User: My target is a putative restriction endonuclease domain-containing protein, possibly just one domain of it.

Target sequence: MGETHNRIERIDGSLQVTPAPTPRHRAISHRLARLLEEPAAAAGLLVLPAVNLRLKPGRIPIPDLVLADAAIDRDELVVPAERVALVAEIFSPSTAMTDRVQKMHVYAAAGIDHYLLLVEPRGPRLHLHRREGDTYAEGVAAGPGARLELTDPVRVTIDPAALLP

Starting minibinder, 66 residues: SYPTTLWMLRKMQAALARAQAELAEVIAAGDDSEKGKRRIRQLEQAIAGYKSKIARYKQSLKKMLQ

The predicted pose of the binder on its target:
């Protein structure tokens, strides 16, 4: 039994509590993590689900998935943003648009070069964004029946439908 | 783009240098514990990945200049 049924994140000097991910959400995260493991290793990266990511003092979200420098200290409680190549988030149909936009902003401001979103409304859709300055540019997307081709930070082809349990 | 690829190359070179320096320190310390042996394997694997990406970025940059 887990310690909490909720996830606790430090955002701008305060604690924020969100509901724990559903089994469906966890299964999708797991499938994405498994698919990325070998490509990440080939690129000198480590796949870390649900890790404390320090964007700055007082801002420590817990993204669904992080690709971090493989040489990080694996015994530290948090991963610093400067060691992160990609953050991935899985947004359920109930996720508010403002929450999605806010997360994009904080990750880009922290200097994280890649942001990968999986959005489920109207079928699974993957969006890969690359950072330009302190914002994410419109990147590439793949919906049902298409595949997302990544070349950075890892080389992999992802079928969004294959991520659904 | 050339500036984006150059940025990525510089990040990988910095990561390689850090990992090589730590590997040298761990080896010099003579840590024969399981934790020490695991760290050596982790660093060696990371270094192999960095070298692969560095080679790829250098090749891409060469092509962009031609």
């Amino acid at each position: 039994m887990g310690e909490t049924h909720n996830r606790i994140e430090r955002i701008d000097g305060s604690l924020q509590v969100t509901p724990a991910p559903t089994p469906r959400h966890r299964a999708i995260s797991h499938r994405l993590a498994r698919l990325l493991e070998e490509p990440a290793a080939a690129a000198g990266l480590l796949v870390l689900p649900a890790v404390n990511l320090r964007l700055k003092p007082g801002r420590i979200p817990i993204p669904d998935l992080v690709l971090a420098d493989a040489a990080i200290d694996r015994d530290e409680l948090v991963v610093p943003a400067e060691r992160v190549a990609l953050v991935a988030e899985i947004f359920s149909p109930s996720t508010a648009m403002t929450d999605r936009v806010q997360k994009m902003h904080v990750y880009a401001a922290a200097g994280i070069d890649h942001y990968l979103l999986l959005v489920e409304p109207r079928g699974p859709r993957l969006h890969l964004h690359r950072r330009e300055g302190d914002t994410y540019a419109e990147g590439v997307a793949a919906g049902p029946g298409a595949r997302l081709e990544l070349t950075d930070p890892v080389r992999v082809t992802i079928d969004p439908a294959a991520l659904l349990p | 783009s050339y500036p984006t690829t150059l940025w990525m190359l510089r990040k990988m070179q910095a990561a390689l240098a850090r990992a090589q320096a730590e590997l040298a320190e761990v080896i010099a310390a003579g840590d024969d514990s399981e934790k020490g042996k695991r760290r050596i394997r982790q660093l060696e694997q990371a270094i192999a990945g960095y070298k692969s990406k560095i080679a790829r970025y250098k090749q891409s940059l060469k092509k962009m200049l031609q």

What is the site like?

Reply: It combines small or nonpolar target residues, around Ala41 to Leu45 and Ala70 to Ile72, with acidic Asp69, Asp113 and Asp152 and several arginines. Two binder helices lie against it. All structures and outcomes here are computed predictions, with no measurement behind them.

User: The first design combines Arg39Val, Ala46Val and Lys53Tyr in helix 2. Arg39 hydrogen-bonds to the target backbone at Ala71 and Ile72, Ala46 rests on target Ala70, and Lys53 meets target Ala43 and Pro153. Where does it stand relative to the start?

Reply: Far behind in predicted binding, so the start remains the template, the design we build on. No reliable bound arrangement emerges. Lost backbone bonds or crowding could be responsible, but the mutations cannot be separated here.

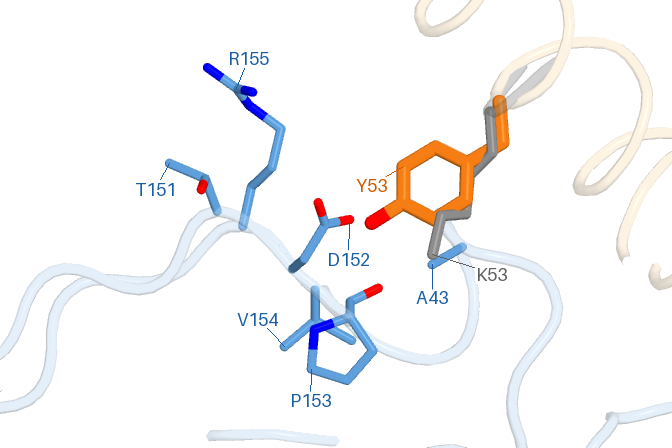
Lys53Tyr overlaid on the template pose, with the old side chain gray, the new one orange, and target residues including Ala43, Asp152 and Pro153 blue. In every panel, a dashed line is a polar contact in that particular model; the discussion ignores those that don't recur across predictions.

User: Met12, in binder helix 1, has no steady target contact. Is Met12Arg enhancing, neutral or detrimental for affinity?

Reply: Enhancing, by prediction, and this becomes the template. Arg12 forms a salt bridge with target Asp69, probably giving an idle position a useful partner. Binder Ser1 and Thr4 gain hydrogen bonds to target Glu132, and Thr5 to target Arg130, while binder Tyr50 loses its bond to Asp69.

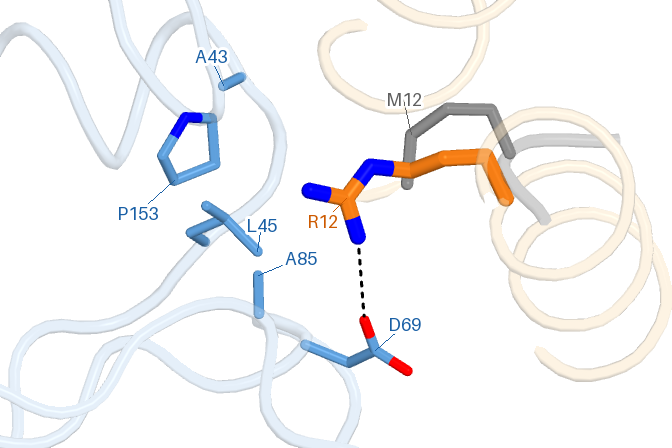
Met12Arg beside target Ala43, Leu45 and Asp69.

User: In helix 1, Lys11 pairs with target Asp113 and bonds to the target's Gly111 backbone, while Ala19 and Glu22 graze target Ala71. Would you keep or drop a design with Lys11Gly, Ala19Gly and Glu22Phe?

Reply: Drop it; predicted binding suffers greatly, and the binder has no dependable placement. Removing the salt bridge may matter, and two flexible glycines could also weaken the helix.

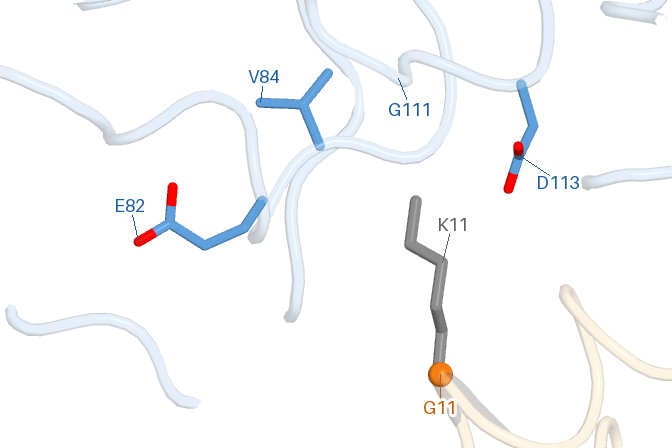
Lys11Gly on the template pose, near target Gly111 and Asp113.

User: At those same positions, is Lys11Gly with Ala19Ser and Glu22His a neutral change?

Reply: No, it is predicted to be strongly detrimental, again without a well-defined complex. Both designs share Lys11Gly, which casts suspicion on losing that lysine, though neither isolates it.

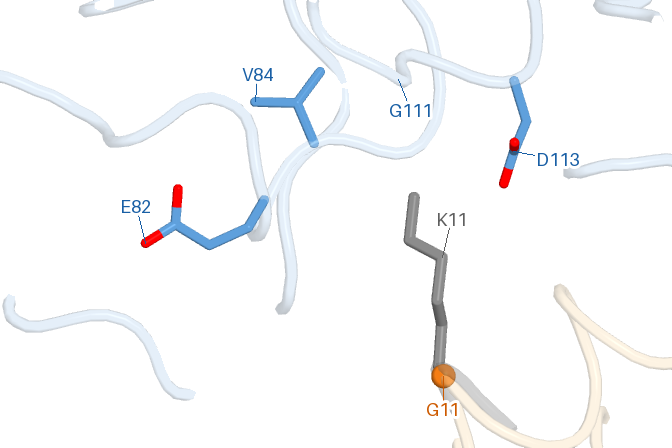
Lys11Gly superimposed on the template, with target Glu82, Val84, Gly111 and Asp113.

User: Met8 in helix 1 lies against target Asp113. Would Met8Gln be preferred over the template?

Reply: No, the template is expected to bind far better. The variant's contacts cannot be assigned reliably. Glutamine is similar in length but polar, so methionine's nonpolar packing may be what counts.

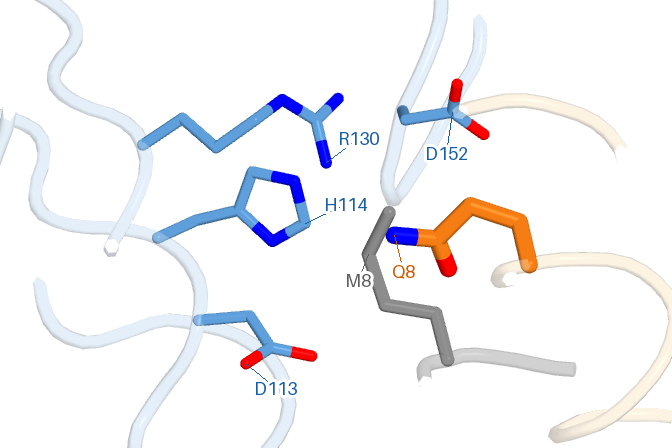
Met8Gln among target Asp113, His114, Arg130 and Asp152.

User: In helix 2, Leu43 brushes target Ala71, Tyr50 contacts target Gly44 and Asp69 through Ala71, and Lys53 lies on target Ala43 while pairing with Asp152. Do Leu43Ala, Tyr50Leu and Lys53Arg together tighten or loosen the modelled complex?

Reply: They loosen it greatly, leaving no trustworthy pose. Leucine cannot make tyrosine's hydrogen bonds to the target backbone, and arginine keeps lysine's charge but changes its shape. Any of the three could contribute.

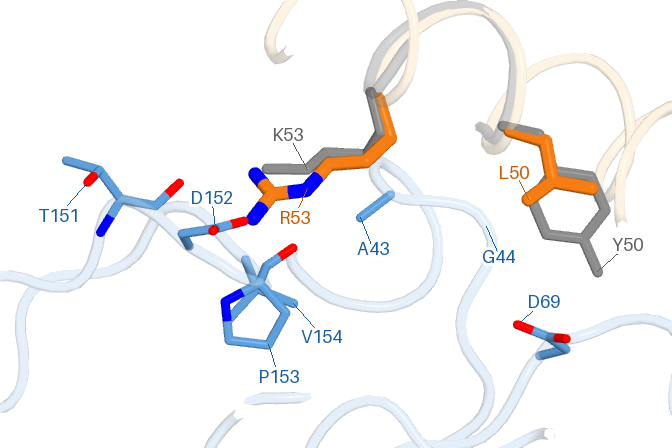
Lys53Arg and Tyr50Leu on the template pose, near target Ala43, Gly44, Asp69 and Asp152.

User: Binder Arg12 and Lys53 pair with target Asp69 and Asp152 respectively, and binder Arg56 lies against the like-charged target Arg155. Where does a design with Arg12Tyr, Lys53Ala and Arg56Val stand?

Reply: Far behind the template in predicted binding, with its position on the target unresolved. Losing both salt bridges plausibly outweighs any relief from repulsion at position 56.

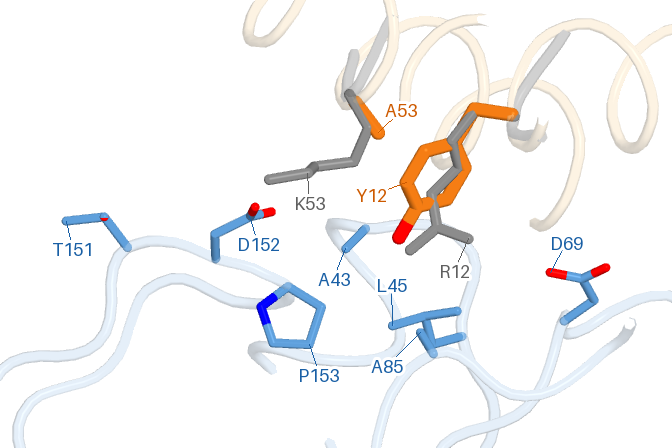
Arg12Tyr and Lys53Ala overlaid on the template, beside target Ala43, Asp69 and Asp152.

User: Tyr57 in helix 2 presses against target Asp152 and hydrogen-bonds to it. How would you classify Tyr57Leu?

Reply: Enhancing for predicted affinity, so it joins Arg12 in the template. Leu57 only skims Asp152, but binder Lys53 gains a backbone bond to target Thr151 and packing against Pro153, and binder Arg39 bonds to the target's Ile72 backbone. Binder Ser1 and Thr5 lose their hydrogen bonds, and Met8 leaves target Asp113. The smaller side chain may let helix 2 settle more favorably.

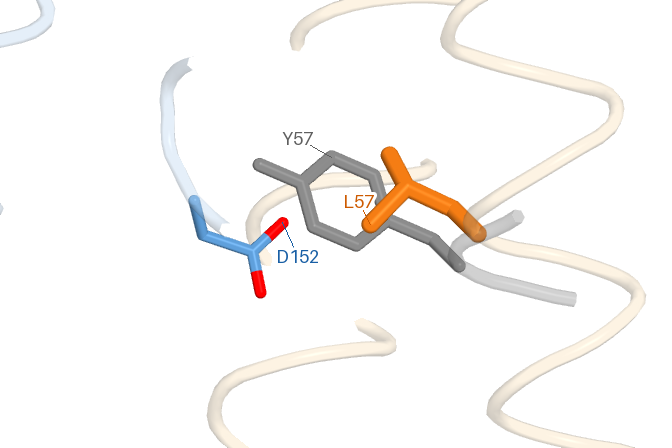
Tyr57Leu next to target Asp152.

User: Binder Tyr50 now lies across target Gly44, Asp69 and Ala71, hydrogen-bonding to Asp69 and the Ala71 backbone. Would you keep Tyr50Phe or drop it?

Reply: Drop it; computed binding falls sharply, and no convincing complex forms. Only the hydroxyl is removed, which suggests that its hydrogen bonds help anchor the binder.

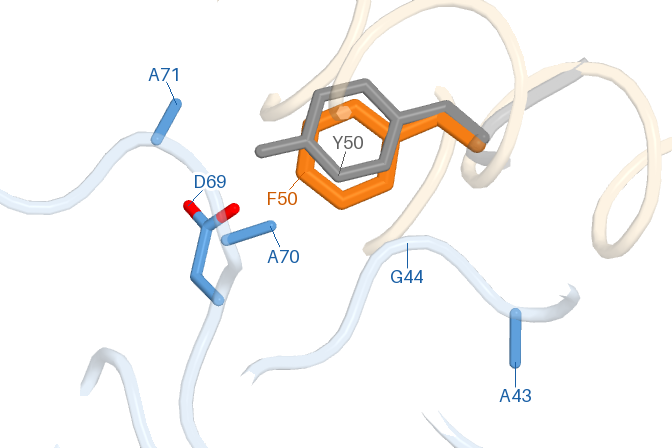
Tyr50Phe on the template pose, with target Gly44, Asp69 and Ala71.

User: Binder Met8 now rests on target Asp152, Ala15 grazes target Asp69, and Gly49 in helix 2 skims target Ala41 through Gly44. Is combining Met8Trp, Ala15Gln and Gly49Ile neutral?

Reply: No, it is very detrimental in the prediction, with no clear binding geometry. All three add bulk, so crowding is plausible, perhaps where glycine lets the helix approach the target. No single mutation can be blamed.

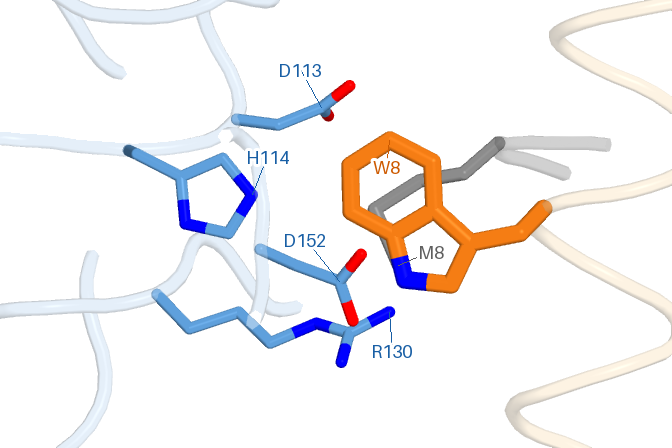
Met8Trp with target Asp113, His114, Arg130 and Asp152.

User: Binder Lys53 touches target Ala43, bonds to the backbone of Thr151 and Pro153, and forms a salt bridge with Asp152. Would Lys53Gly be preferred?

Reply: No, the template binds far better in the model, which cannot place the variant with confidence. Glycine removes both the long packing surface and the charged tip, and may destabilize the helix too.

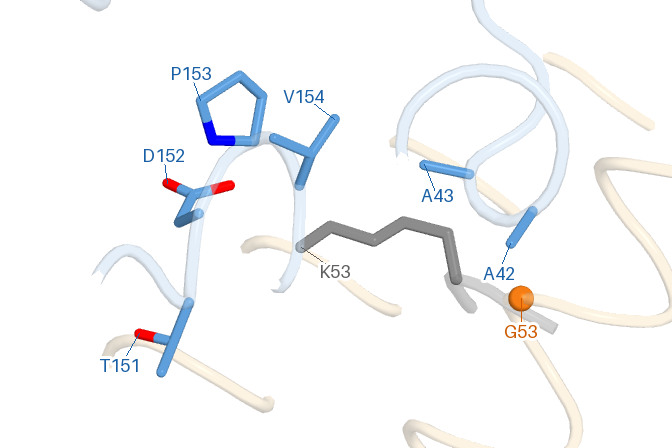
Lys53Gly near target Ala43, Thr151, Asp152 and Pro153.

User: Gln42 in helix 2 leans on target Arg74. Does Gln42Glu tighten or loosen the modelled complex?

Reply: It loosens it severely, and no reliable pose remains. Glutamate might be expected to attract arginine, so the contacts do not explain this result.

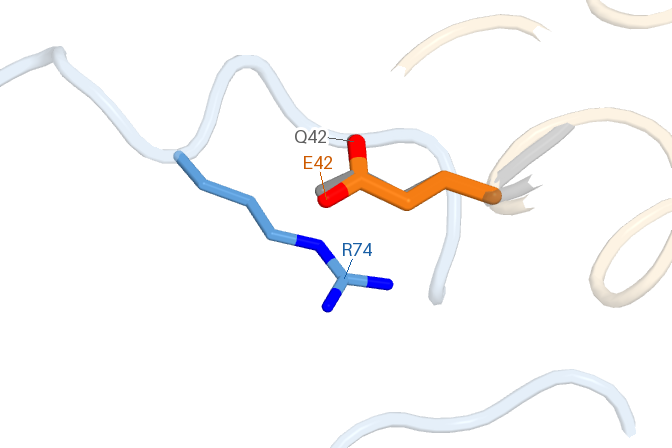
Gln42Glu overlaid on the template beside target Arg74.

User: In the present template, binder Arg12 only lightly contacts target Ala43, Gly44, Leu45 and Asp69. Where does Arg12Lys stand?

Reply: Ahead in predicted binding, making it the new template. Lys12 hydrogen-bonds to the backbone of target Ala43, which its shorter side chain may reach more comfortably in this setting. Binder Arg39 also escapes the like charge of target Arg74, although binder Thr4 loses its packing on target Arg130, and binder Arg18 its salt bridge with Asp69.

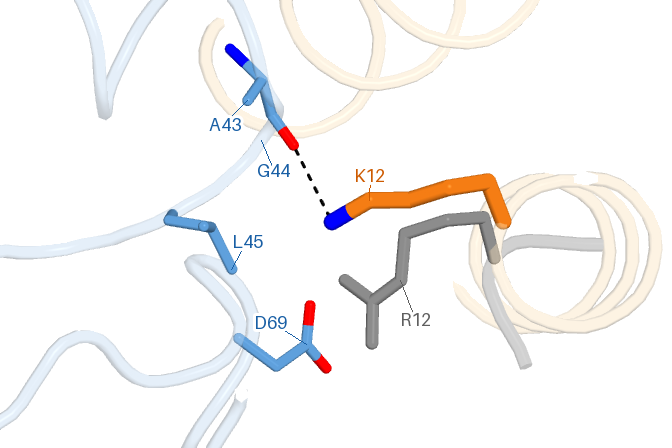
Arg12Lys with target Ala43, Gly44, Leu45 and Asp69.

User: Ala15 in helix 1 now lacks a consistent target contact. Is Ala15Gly enhancing, neutral or detrimental?

Reply: Strongly detrimental to predicted affinity, with no settled placement. Contacts offer no explanation, but alanine favors a helix much more than glycine does, so the cost may be structural.

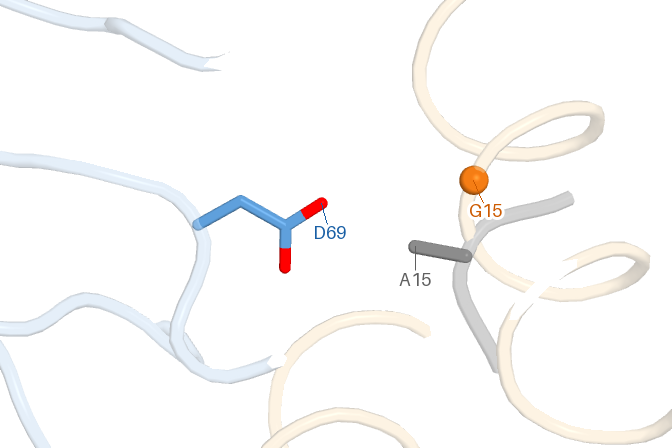
Ala15Gly near target Asp69.

User: Binder Ala46 sits against target Ala70. Would you keep Ala46Val on its own?

Reply: I would drop it; modelled binding is far weaker and the pose is uncertain. Branched valine probably needs more room than this close approach allows, and it suits helices less well.

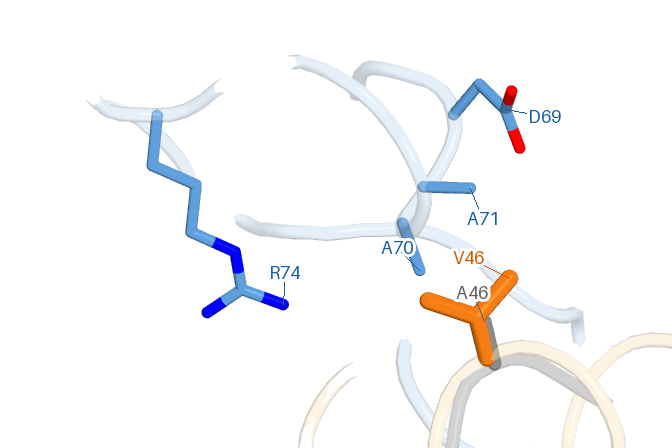
Ala46Val on the template pose, near target Ala70, Ala71 and Arg74.

User: With binder Met8 lying against target Asp152 in this template, is Met8Gln neutral?

Reply: No, predicted binding is worse, though the drop is smaller than on the earlier template. Gln8 makes only glancing contact with target His114 and Asp152, and binder Arg18 moves away from target Arg83. The weaker packing again suggests that methionine fits better, so Met8 stays.

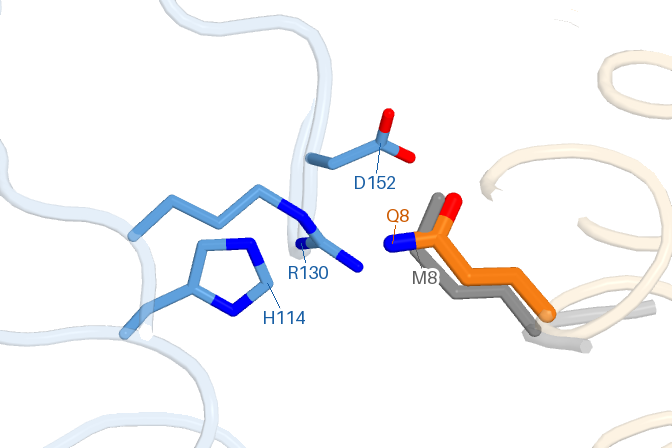
Met8Gln beside target His114, Arg130 and Asp152.

User: In helix 1, Trp7 brushes target Asp113, Lys12 bonds to the target's Ala43 backbone, and Ala15 has no steady partner. Would Trp7Lys, Lys12Arg and Ala15Met together be preferred?

Reply: Yes, this design is predicted to bind better and becomes the template. Arg12 bonds to the target backbone at Ala43 and Pro153 and lies against Leu45, while Met15 rests on target Asp69. Binder Thr4 regains target Arg130, but binder Lys53 loses its bond to Pro153, and Lys7 and Lys11 sit near the like-charged target Arg131. The added packing and bonding may outweigh those costs, though no mutation earns the credit alone.

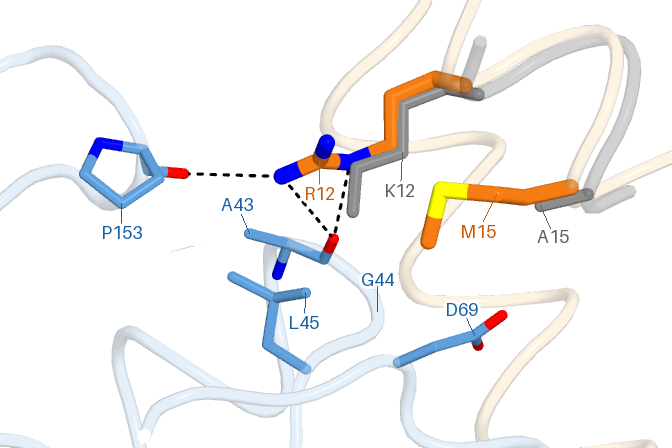
Lys12Arg and Ala15Met with target Ala43, Leu45, Asp69 and Pro153.

User: Which design is best overall?

Reply: That last one, which differs from the start by Trp7Lys, Met12Arg, Ala15Met and Tyr57Leu. It is predicted to bind far better than the start, with a confidently modelled interface.

Its sequence is: SYPTTLKMLRKRQAMLARAQAELAEVIAAGDDSEKGKRRIRQLEQAIAGYKSKIARLKQSLKKMLQ

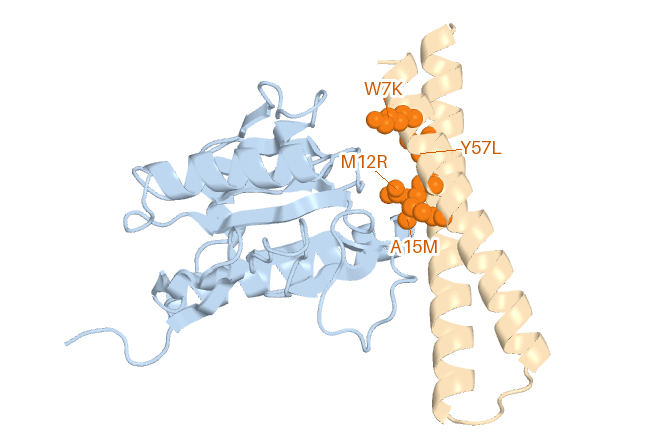
The whole final complex, with the target pale blue, the binder pale orange, and side chains that differ from the start as orange spheres.

User: What does this target want from a binder?

Reply: On helix 2, the predictions favor Tyr50, with its hydroxyl directed at target Asp69, and Lys53, reaching target Asp152 and the nearby backbone. They prefer small Ala46, neutral Gln42, and leucine over tyrosine at 57. Binder Arg39 and Ser52 add hydrogen bonds to the target backbone, though neither is tested alone.

On helix 1, they favor Met8 for packing and a positive hydrogen-bond donor at 12, where lysine wins the direct comparison but arginine serves alongside Lys7 and Met15. Binder Lys11, paired with target Asp113, also looks worth keeping, on evidence from combined mutations only.

The changes the predictions argue against are glycine at binder positions 15 or 53, glutamine at 8, glutamate at 42, valine at 46, and removal of the Tyr50 hydroxyl.